The target is a fungal cytochrome b5 heme-binding domain-containing protein.

Target sequence: MGKTFSAAEVNKHKSAESAWTIVDGGVYDVTEFLEDHPGGKKILLNSCGKDSSDSFWKFHSKKILTKTAAKMLIGSVEGQAKL

Starting minibinder sequence: SNENREAAVEVEKLLPQAVKAFKEGDKEKFMELGKKIMAPLMATLPKTPEGMKVSGRFGDLVLLILEDPDEKLKEELVEVGKEAIKMIKEQANQ

Folding the sequences together gives this model.
Amino acid sequence: MGKTFSAAEVNKHKSAESAWTIVDGGVYDVTEFLEDHPGGKKILLNSCGKDSSDSFWKFHSKKILTKTAAKMLIGSVEGQAKL
Amino acid sequence: SNENREAAVEVEKLLPQAVKAFKEGDKEKFMELGKKIMAPLMATLPKTPEGMKVSGRFGDLVLLILEDPDEKLKEELVEVGKEAIKMIKEQANQ
């Protein structure tokens, strides 16, 4: 499928220079999206370095994950097999 | 509250401008206006499931319209924006 990352590796990516988040086991590199996020750069960055699934689904529909976020998918987190 | 009243005025002013940018095909301006509308929505809509759904749906529609300009999506954006204004004004009266 693609590359897998540990949660510890994802946790290193929580800055404006390198920002990753986890949604339903998928690891998304949102670094270049930070400036274009409609809810704001700070809110998105605060969700990086960790699993943001719960907050993601409070705001977003499935179409956002499958259309918009899919372009940013770089792999999956270890121990979560969905993607 | 004063913040809620100011937010409602701001969104009422900006929403028609976003519709104009959509009609003109000006994606850059449309995104700019969408972000400017989202700021007061995120600041003032209630953190209830209803408020999060409205603010989240507005933001989602901005992204979806940028990917594929569609009159039905624009109509929904206007409807959701009006719902957001209504919610903000109802809170201002509390």
């Amino acid at each position: 499928m693609g590359k897998t990352f540990s949660a510890a590796e994802v946790n290193k990516h929580k800055s404006a220079e390198s920002a990753w988040t986890i949604v339903d086991g998928g690891v998304y590199d949102v670094t270049e999206f930070l400036e274009d996020h409609p809810g704001g750069k700070k809110i998105l960055l605060n969700s990086c370095g960790k699993d943001s699934s719960d907050s993601f689904w409070k705001f977003h529909s499935k179409k956002i994950l499958t259309k918009t976020a899919a372009k940013m998918l770089i792999g999956s987190v270890e121990g979560q097999a969905k993607l | 509250s004063n913040e809620n009243r100011e937010a409602a005025v701001e969104v009422e002013k900006l929403l028609p401008q976003a519709v104009k940018a959509f009609k003109e095909g000006d994606k850059e301006k449309f995104m700019e206006l969408g972000k400017k509308i989202m700021a007061p929505l995120m600041a003032t809509l209630p953190k209830t499931p209803e408020g999060m759904k409205v603010s989240g749906r507005f933001g989602d529609l901005v992204l979806l319209i940028l990917e594929d300009p569609d009159e039905k999506l624009k109509e929904e954006l206007v409807e959701v924006g009006k719902e957001a204004i209504k919610m903000i004004k109802e809170q201002a009266n509390q």

All structures here are computed models of the binder with its target, and every binding outcome is a prediction drawn from them rather than a measurement.

## Variant 1: positions 57 and 60

R57->K and D60->S both alter the binder's third helix. R57 only grazes target F59 and S61, whereas D60 hydrogen-bonds to target H60 and the backbone of S61 and rests against H60 and I64.

The result is a large predicted loss, with no reliable docking arrangement. Serine probably cannot replace the reach and charge of aspartate, although either substitution could be responsible. The starting design remains the baseline, the best design so far.

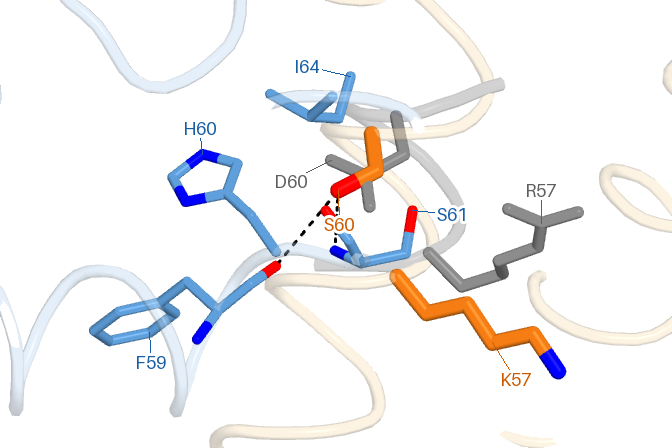
Binder D60->S and R57->K near target F59, H60, S61 and I64, with old side chains in gray, new ones in orange and target residues in blue. These views use one predicted model apiece and draw its polar contacts as dashes; some don't hold up in repeat predictions, and the text doesn't count them.

## Variant 2: positions 20 and 31

K20->Q changes a first-helix residue with no lasting target contact. M31->F, in the second helix, replaces a methionine lying against target D36.

The pair brings a predicted gain and becomes the baseline. F31 also lies against D36, while Q20 stays clear of the target. Binder K35 trades its hydrogen bond to the backbone of target E35 for a salt bridge with D36. A broad, rigid ring may seat this edge better, but the two substitutions are not tested separately.

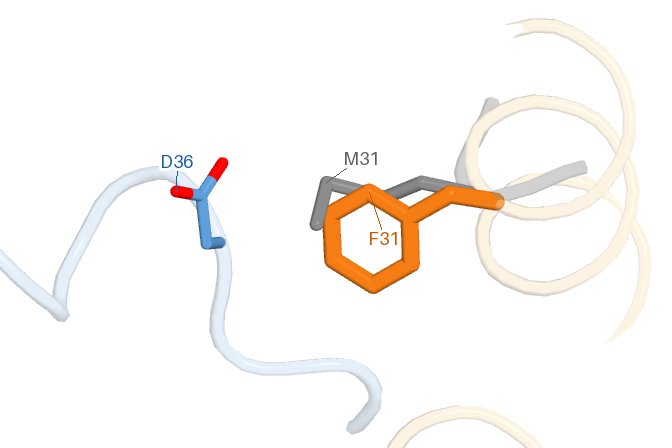
Binder M31->F beside target D36.

## Variant 3: positions 53 and 67

K53->R and E67->W fall in the third helix. Binder K53 brushes target W57 and K58, and E67 forms a salt bridge with target K71.

A predicted loss follows, so neither is kept. R53 has no persistent contact, and W67 only skims target T68 and K71. A likely cost is the exchange of a complementary charge for a ring that finds little to cover.

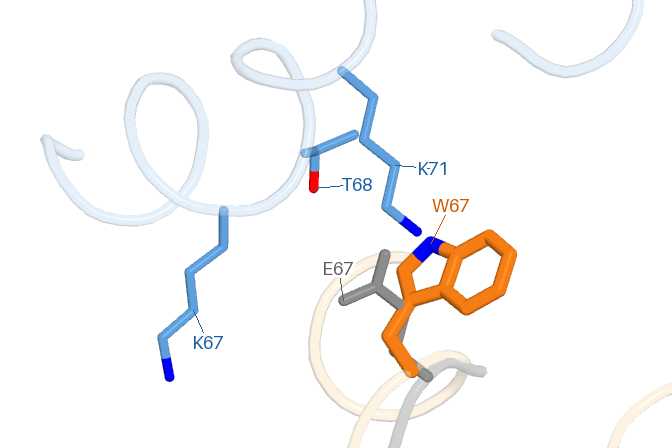
Binder E67->W near target K67, T68 and K71.

## Variant 4: positions 64 and 70

L64->F enlarges a third-helix side chain that sits against target K63 and I64. D70->S changes a loop residue without a stable target contact.

This variant yields a predicted gain, and both substitutions enter the baseline. F64 keeps the same partners, and S70 remains off the interface. Binder K53 gains a hydrogen bond to the backbone of target H60, while binder D60 loses its bond to the backbone of target S61. The ring plausibly covers the isoleucine and the lysine's hydrocarbon stem more fully, though S70 may contribute.

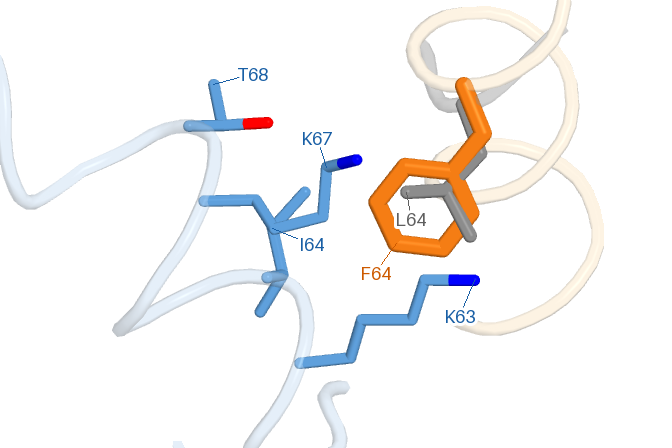
Binder L64->F near target K63, I64, K67 and T68.

## Variant 5: positions 55 and 64

S55->A removes a hydroxyl from a third-helix residue at the fringe of target F59. F64->D puts a carboxylate in place of the ring covering target K63 and I64.

The predicted loss is large, and the baseline stands. A55 makes no regular contact, and D64 only grazes target K63, I64, K67 and T68. Despite the nearby lysines, this site appears to need nonpolar coverage more than negative charge, although A55 may share the blame.

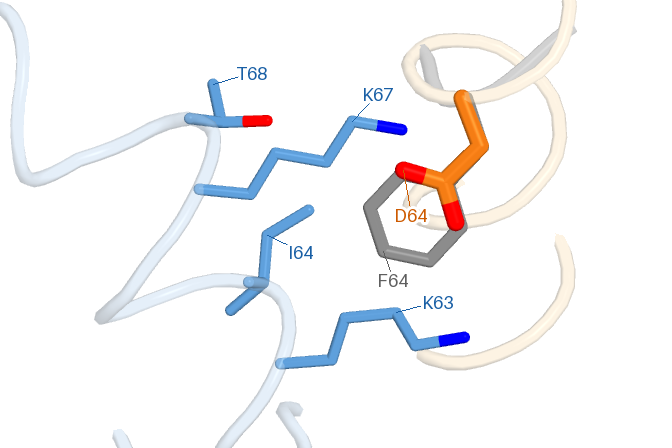
Binder F64->D near target K63, I64, K67 and T68.

## Variant 6: position 6

E6->K reverses a charge in the binder's first helix, at a position with no sustained target contact.

The prediction is essentially unchanged, and the substitution is not adopted. K6 also stays away from the target, though binder M42 picks up contact with target G39. Charge at this position seems to matter little.

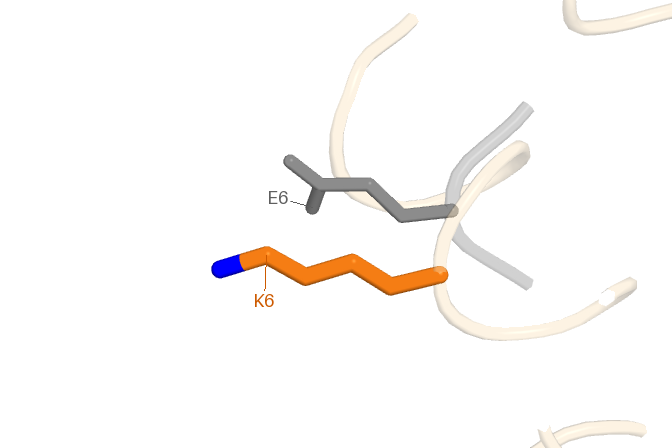
Binder E6->K, with no target residue close enough to draw.

## Variant 7: positions 35 and 64

K35->Q neutralizes a second-helix lysine that, in the current baseline, only lightly meets target E35, D36 and P38. F64->G removes the side chain resting on target K63 and I64.

Together they produce a large predicted loss and are discarded. No dependable complex emerges. Glycine offers no packing surface and tends to loosen helices, and glutamine gives up a charge beside two acidic target residues, so both could matter.

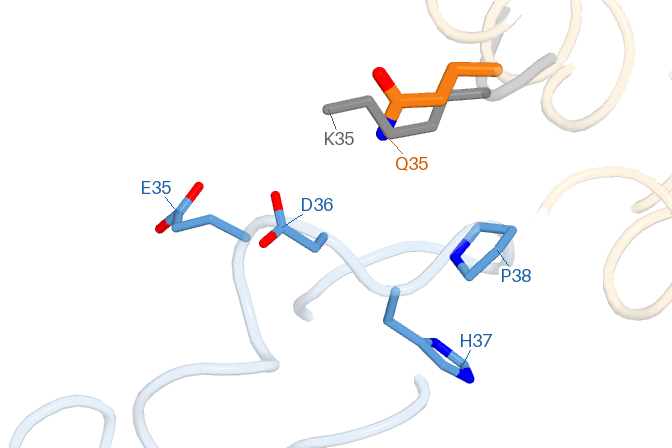
Binder K35->Q near target E35, D36, H37 and P38.

## Variant 8: position 57

R57->F replaces a charged third-helix residue that makes only glancing contact with target F59.

This single substitution causes a large predicted loss, leaving the binder's placement uncertain, and R57 stays. Its sparse contacts do not explain the result. The loss does show that position 57 is sensitive, so the outcome of variant 1 cannot simply be assigned to position 60.

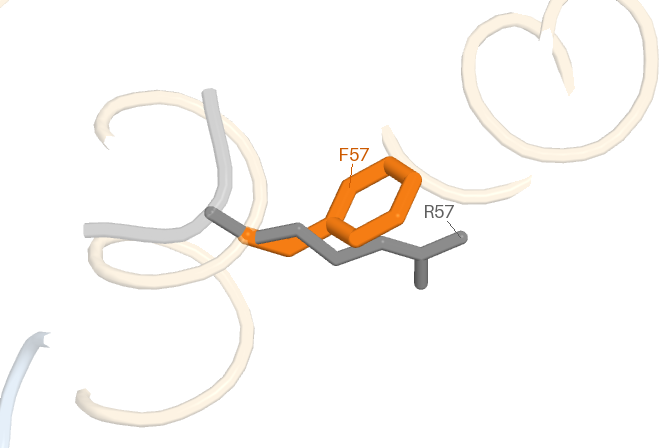
Binder R57->F, with no target residue near enough to show.

## Variant 9: positions 63 and 64

L63->F and F64->L swap neighboring side chains in the third helix. Binder L63 nestles against target F33 and P38, and F64 against target K63 and I64.

The swap gives a large predicted loss, with no well-defined binding mode, and is dropped. Earlier baselines accommodate leucine at position 64, so suspicion falls mainly on F63. Its ring may be too bulky for the space beside target F33 and P38.

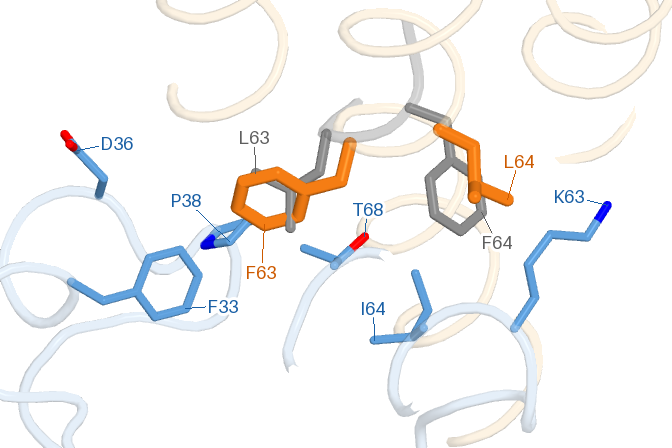
Binder L63->F and F64->L near target F33, D36, P38, K63, I64 and T68.

## Variant 10: position 60

D60->Q lengthens and neutralizes the binder residue that hydrogen-bonds to target H60 and lies against H60 and I64.

A large predicted loss results, and the model cannot place the binder with confidence. D60 is retained. Glutamine can also form hydrogen bonds, so the site probably depends on aspartate's short reach, its charge or both, consistent with the serine in variant 1.

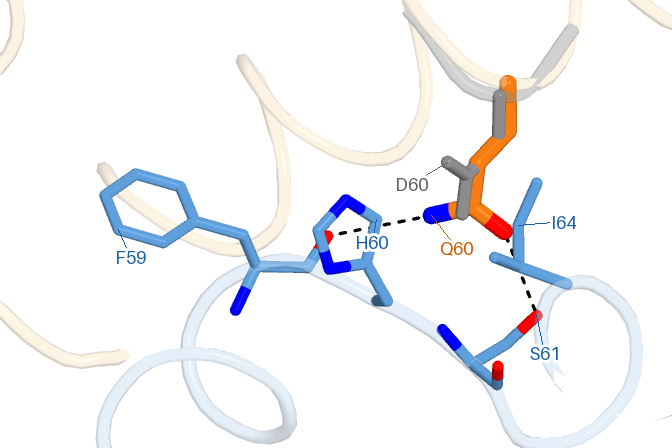
Binder D60->Q near target F59, H60, S61 and I64.

## Variant 11: positions 35 and 67

K35->R keeps the positive charge of a binder residue loosely touching target E35, D36 and P38. E67->Y replaces the binder's salt-bridge partner for target K71.

The outcome is a large predicted loss, and neither is carried forward. R35 merely brushes target E35 and P38, and Y67 skims T68 and K71. As in variant 3, an aromatic ring seems a poor replacement for the charge pair, though both variants carry a second substitution.

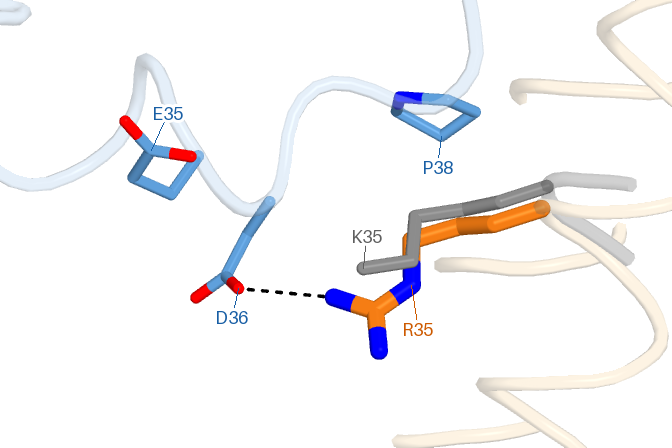
Binder K35->R near target E35, D36 and P38.

## Variant 12: positions 35 and 64

K35->V shortens the binder residue at the edge of target E35, D36 and P38. F64->W enlarges the ring lying on target K63 and I64.

The combination incurs a large predicted loss, without a trustworthy docked structure, and the baseline holds. Tryptophan may overfill the site, while valine lacks lysine's charge and is less suited to a helix. Their effects cannot be separated.

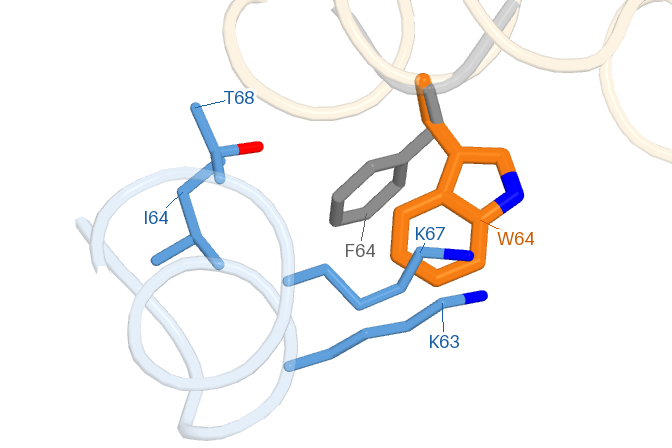
Binder F64->W near target K63, I64, K67 and T68, with the variant superimposed on the earlier design's pose.

## Variant 13: position 56

G56->S adds a small polar side chain to the third helix, where glycine just touches target F59 and H60.

Small as the change is, it gives a large predicted loss and is set aside. S56 presses against target F59 and hydrogen-bonds to its backbone, and binder K35, M42 and L63 gain contacts with target D36, G39 and I64, respectively. However, binder M42 leaves target F59, binder M52 leaves target K58, and binder K53 loses a hydrogen bond to the backbone of target W57. The new side chain apparently obstructs a close fit.

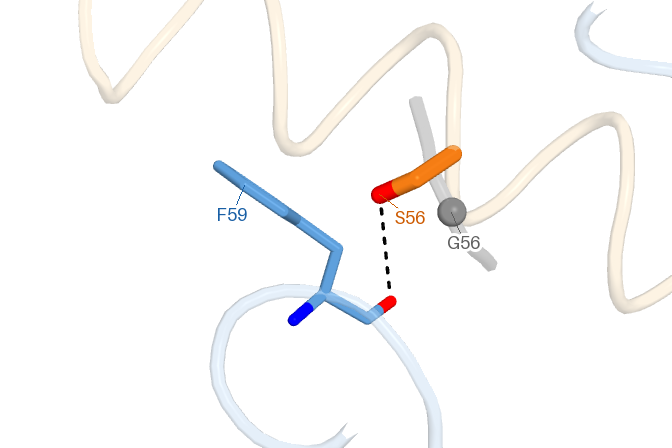
Binder G56->S beside target F59.

## Variant 14: position 56

G56->Y places an aromatic ring at the same binder position, in light contact with target F59 and H60.

Here too the predicted loss is large, and glycine stays. Y56 meets target F59, but binder M42, M52 and K53 lose the same interactions as with serine. Added packing by binder K35 and L63 does not compensate. The ring probably acts as a wedge between the surfaces.

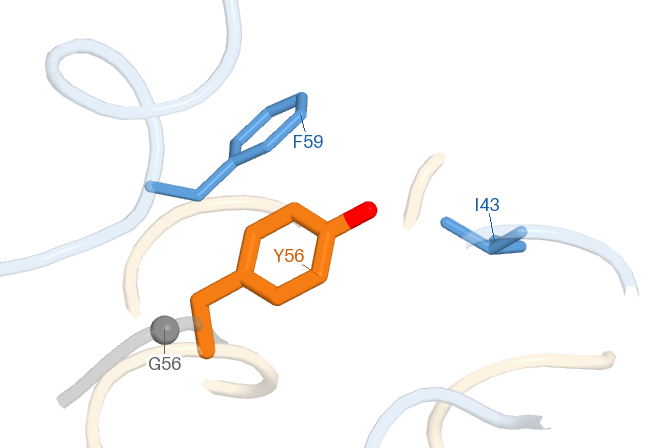
Binder G56->Y near target I43 and F59.

## Variant 15: position 56

G56->A adds only a methyl group to the binder glycine bordering target F59 and H60.

Even this brings a large predicted loss, leaving the baseline intact. A56 touches target F59, and binder K35 and M42 gain contacts elsewhere, but the same interactions with target W57, K58 and F59 disappear. Alanine normally stabilizes helices, so lack of room is the likeliest explanation. Glycine seems valuable for the space it leaves.

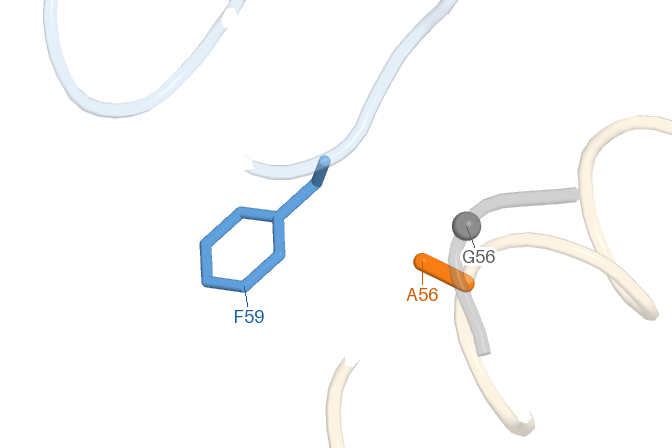
Binder G56->A beside target F59.

## Variant 16: position 31

F31->K puts a positive charge in place of the second-helix ring resting on target D36.

The variant shows a predicted loss and is not kept. K31 does form a salt bridge with D36, and binder L63 adds contact with target I64. An exposed charge pair competes with water and may be worth less than the ring's packing, which fits the gain in variant 2.

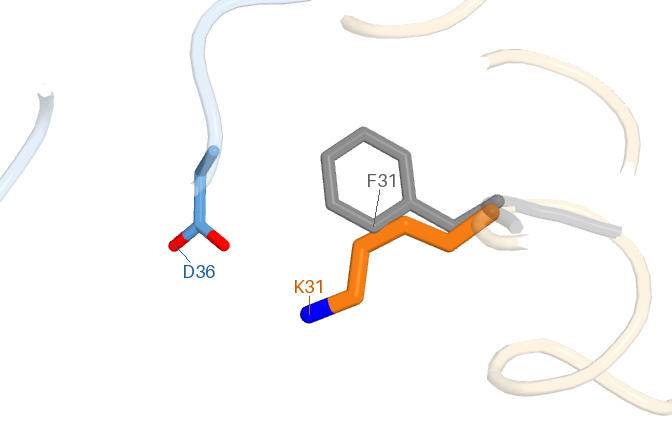
Binder F31->K beside target D36.

## Variant 17: position 4

N4->M changes a residue near the start of the binder's first helix that has no persistent target contact.

It delivers a large predicted gain and becomes the baseline. M4 remains off the interface, yet binder M42 now meets target G39, binder P46 meets target F59, and binder L63 meets target I64. Binder K53 loses its hydrogen bond to the backbone of target H60. No direct contact explains the gain. Methionine favors helices more than asparagine does and may steady the binder's fold.

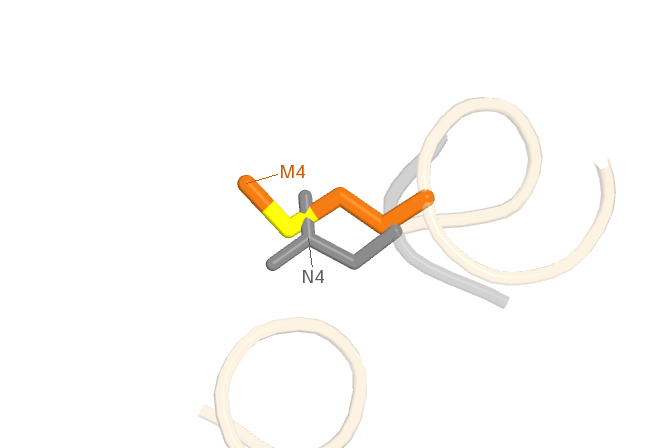
Binder N4->M, with no target residue within drawing distance.

## Variant 18: positions 35 and 56

K35->L replaces a binder lysine that, in this baseline, forms a salt bridge with target D36. G56->N adds an amide side chain where the binder lightly touches target F59 and H60.

The pair ends in a large predicted loss, with no credible binding arrangement, and is rejected. Crowding by N56 could suffice, given the other substitutions at that position, and removing the salt bridge may add to the cost.

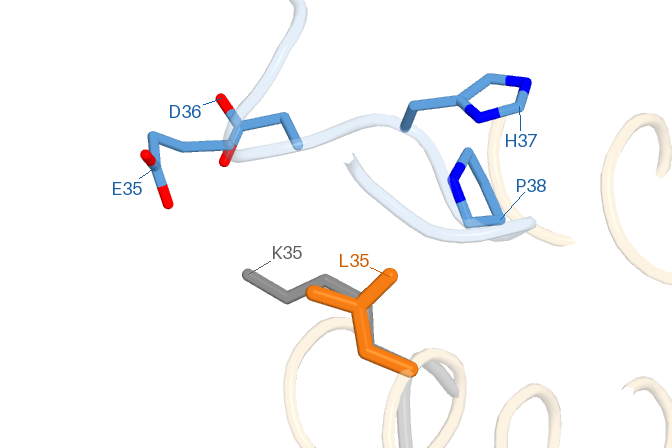
Binder K35->L near target E35, D36, H37 and P38, with the variant overlaid on the earlier design's pose.

## What the target asks of a binder

The best design is variant 17, which carries N4->M, K20->Q, M31->F, L64->F and D70->S. It shows a large predicted gain over the start, with a confidently modeled interface.

Final sequence: SNEMREAAVEVEKLLPQAVQAFKEGDKEKFFELGKKIMAPLMATLPKTPEGMKVSGRFGDLVLFILEDPSEKLKEELVEVGKEAIKMIKEQANQ

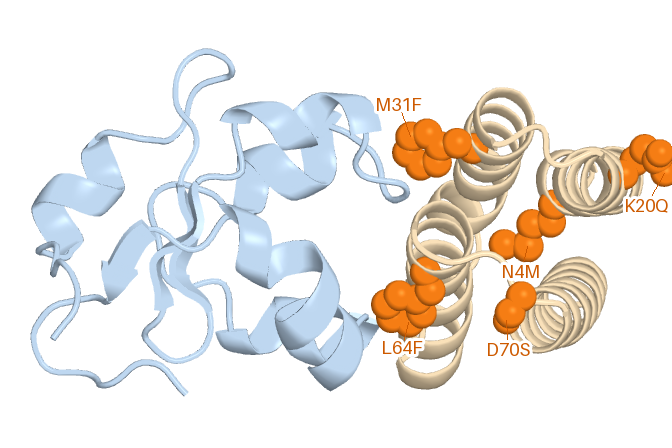
The final complex, with the target in pale blue, the binder in pale orange and side chains that differ from the start as orange spheres.

The predictions favor close nonpolar packing by the binder's second and third helices. Binder F31 covers target D36, binder M38 meets target P38, and binder M42, P46 and M52 gather around target F59. Binder L63 fits against target F33, P38 and I64, while binder F64 covers target K63 and I64. Phenylalanine is preferred at binder positions 31 and 64, and leucine at 63, though much of that evidence comes from paired substitutions.

The favored polar contacts are specific. Binder D60 hydrogen-bonds to target H60, and binder K53 to the backbone of target W57. Binder K35 and E67 pair with target D36 and K71, respectively, although neither is tested alone. Away from direct packing, the predictions favor methionine at binder position 4 and keeping arginine at 57, for reasons the contacts do not reveal.

The clearest thing to avoid is a side chain at binder position 56, where even a methyl group appears to disturb the fit around target F59. The predictions also disfavor replacing binder D60, trading binder E67 for an aromatic ring, or exchanging the rings at binder positions 31 and 64 for charges, even when an opposite charge lies close by on the target.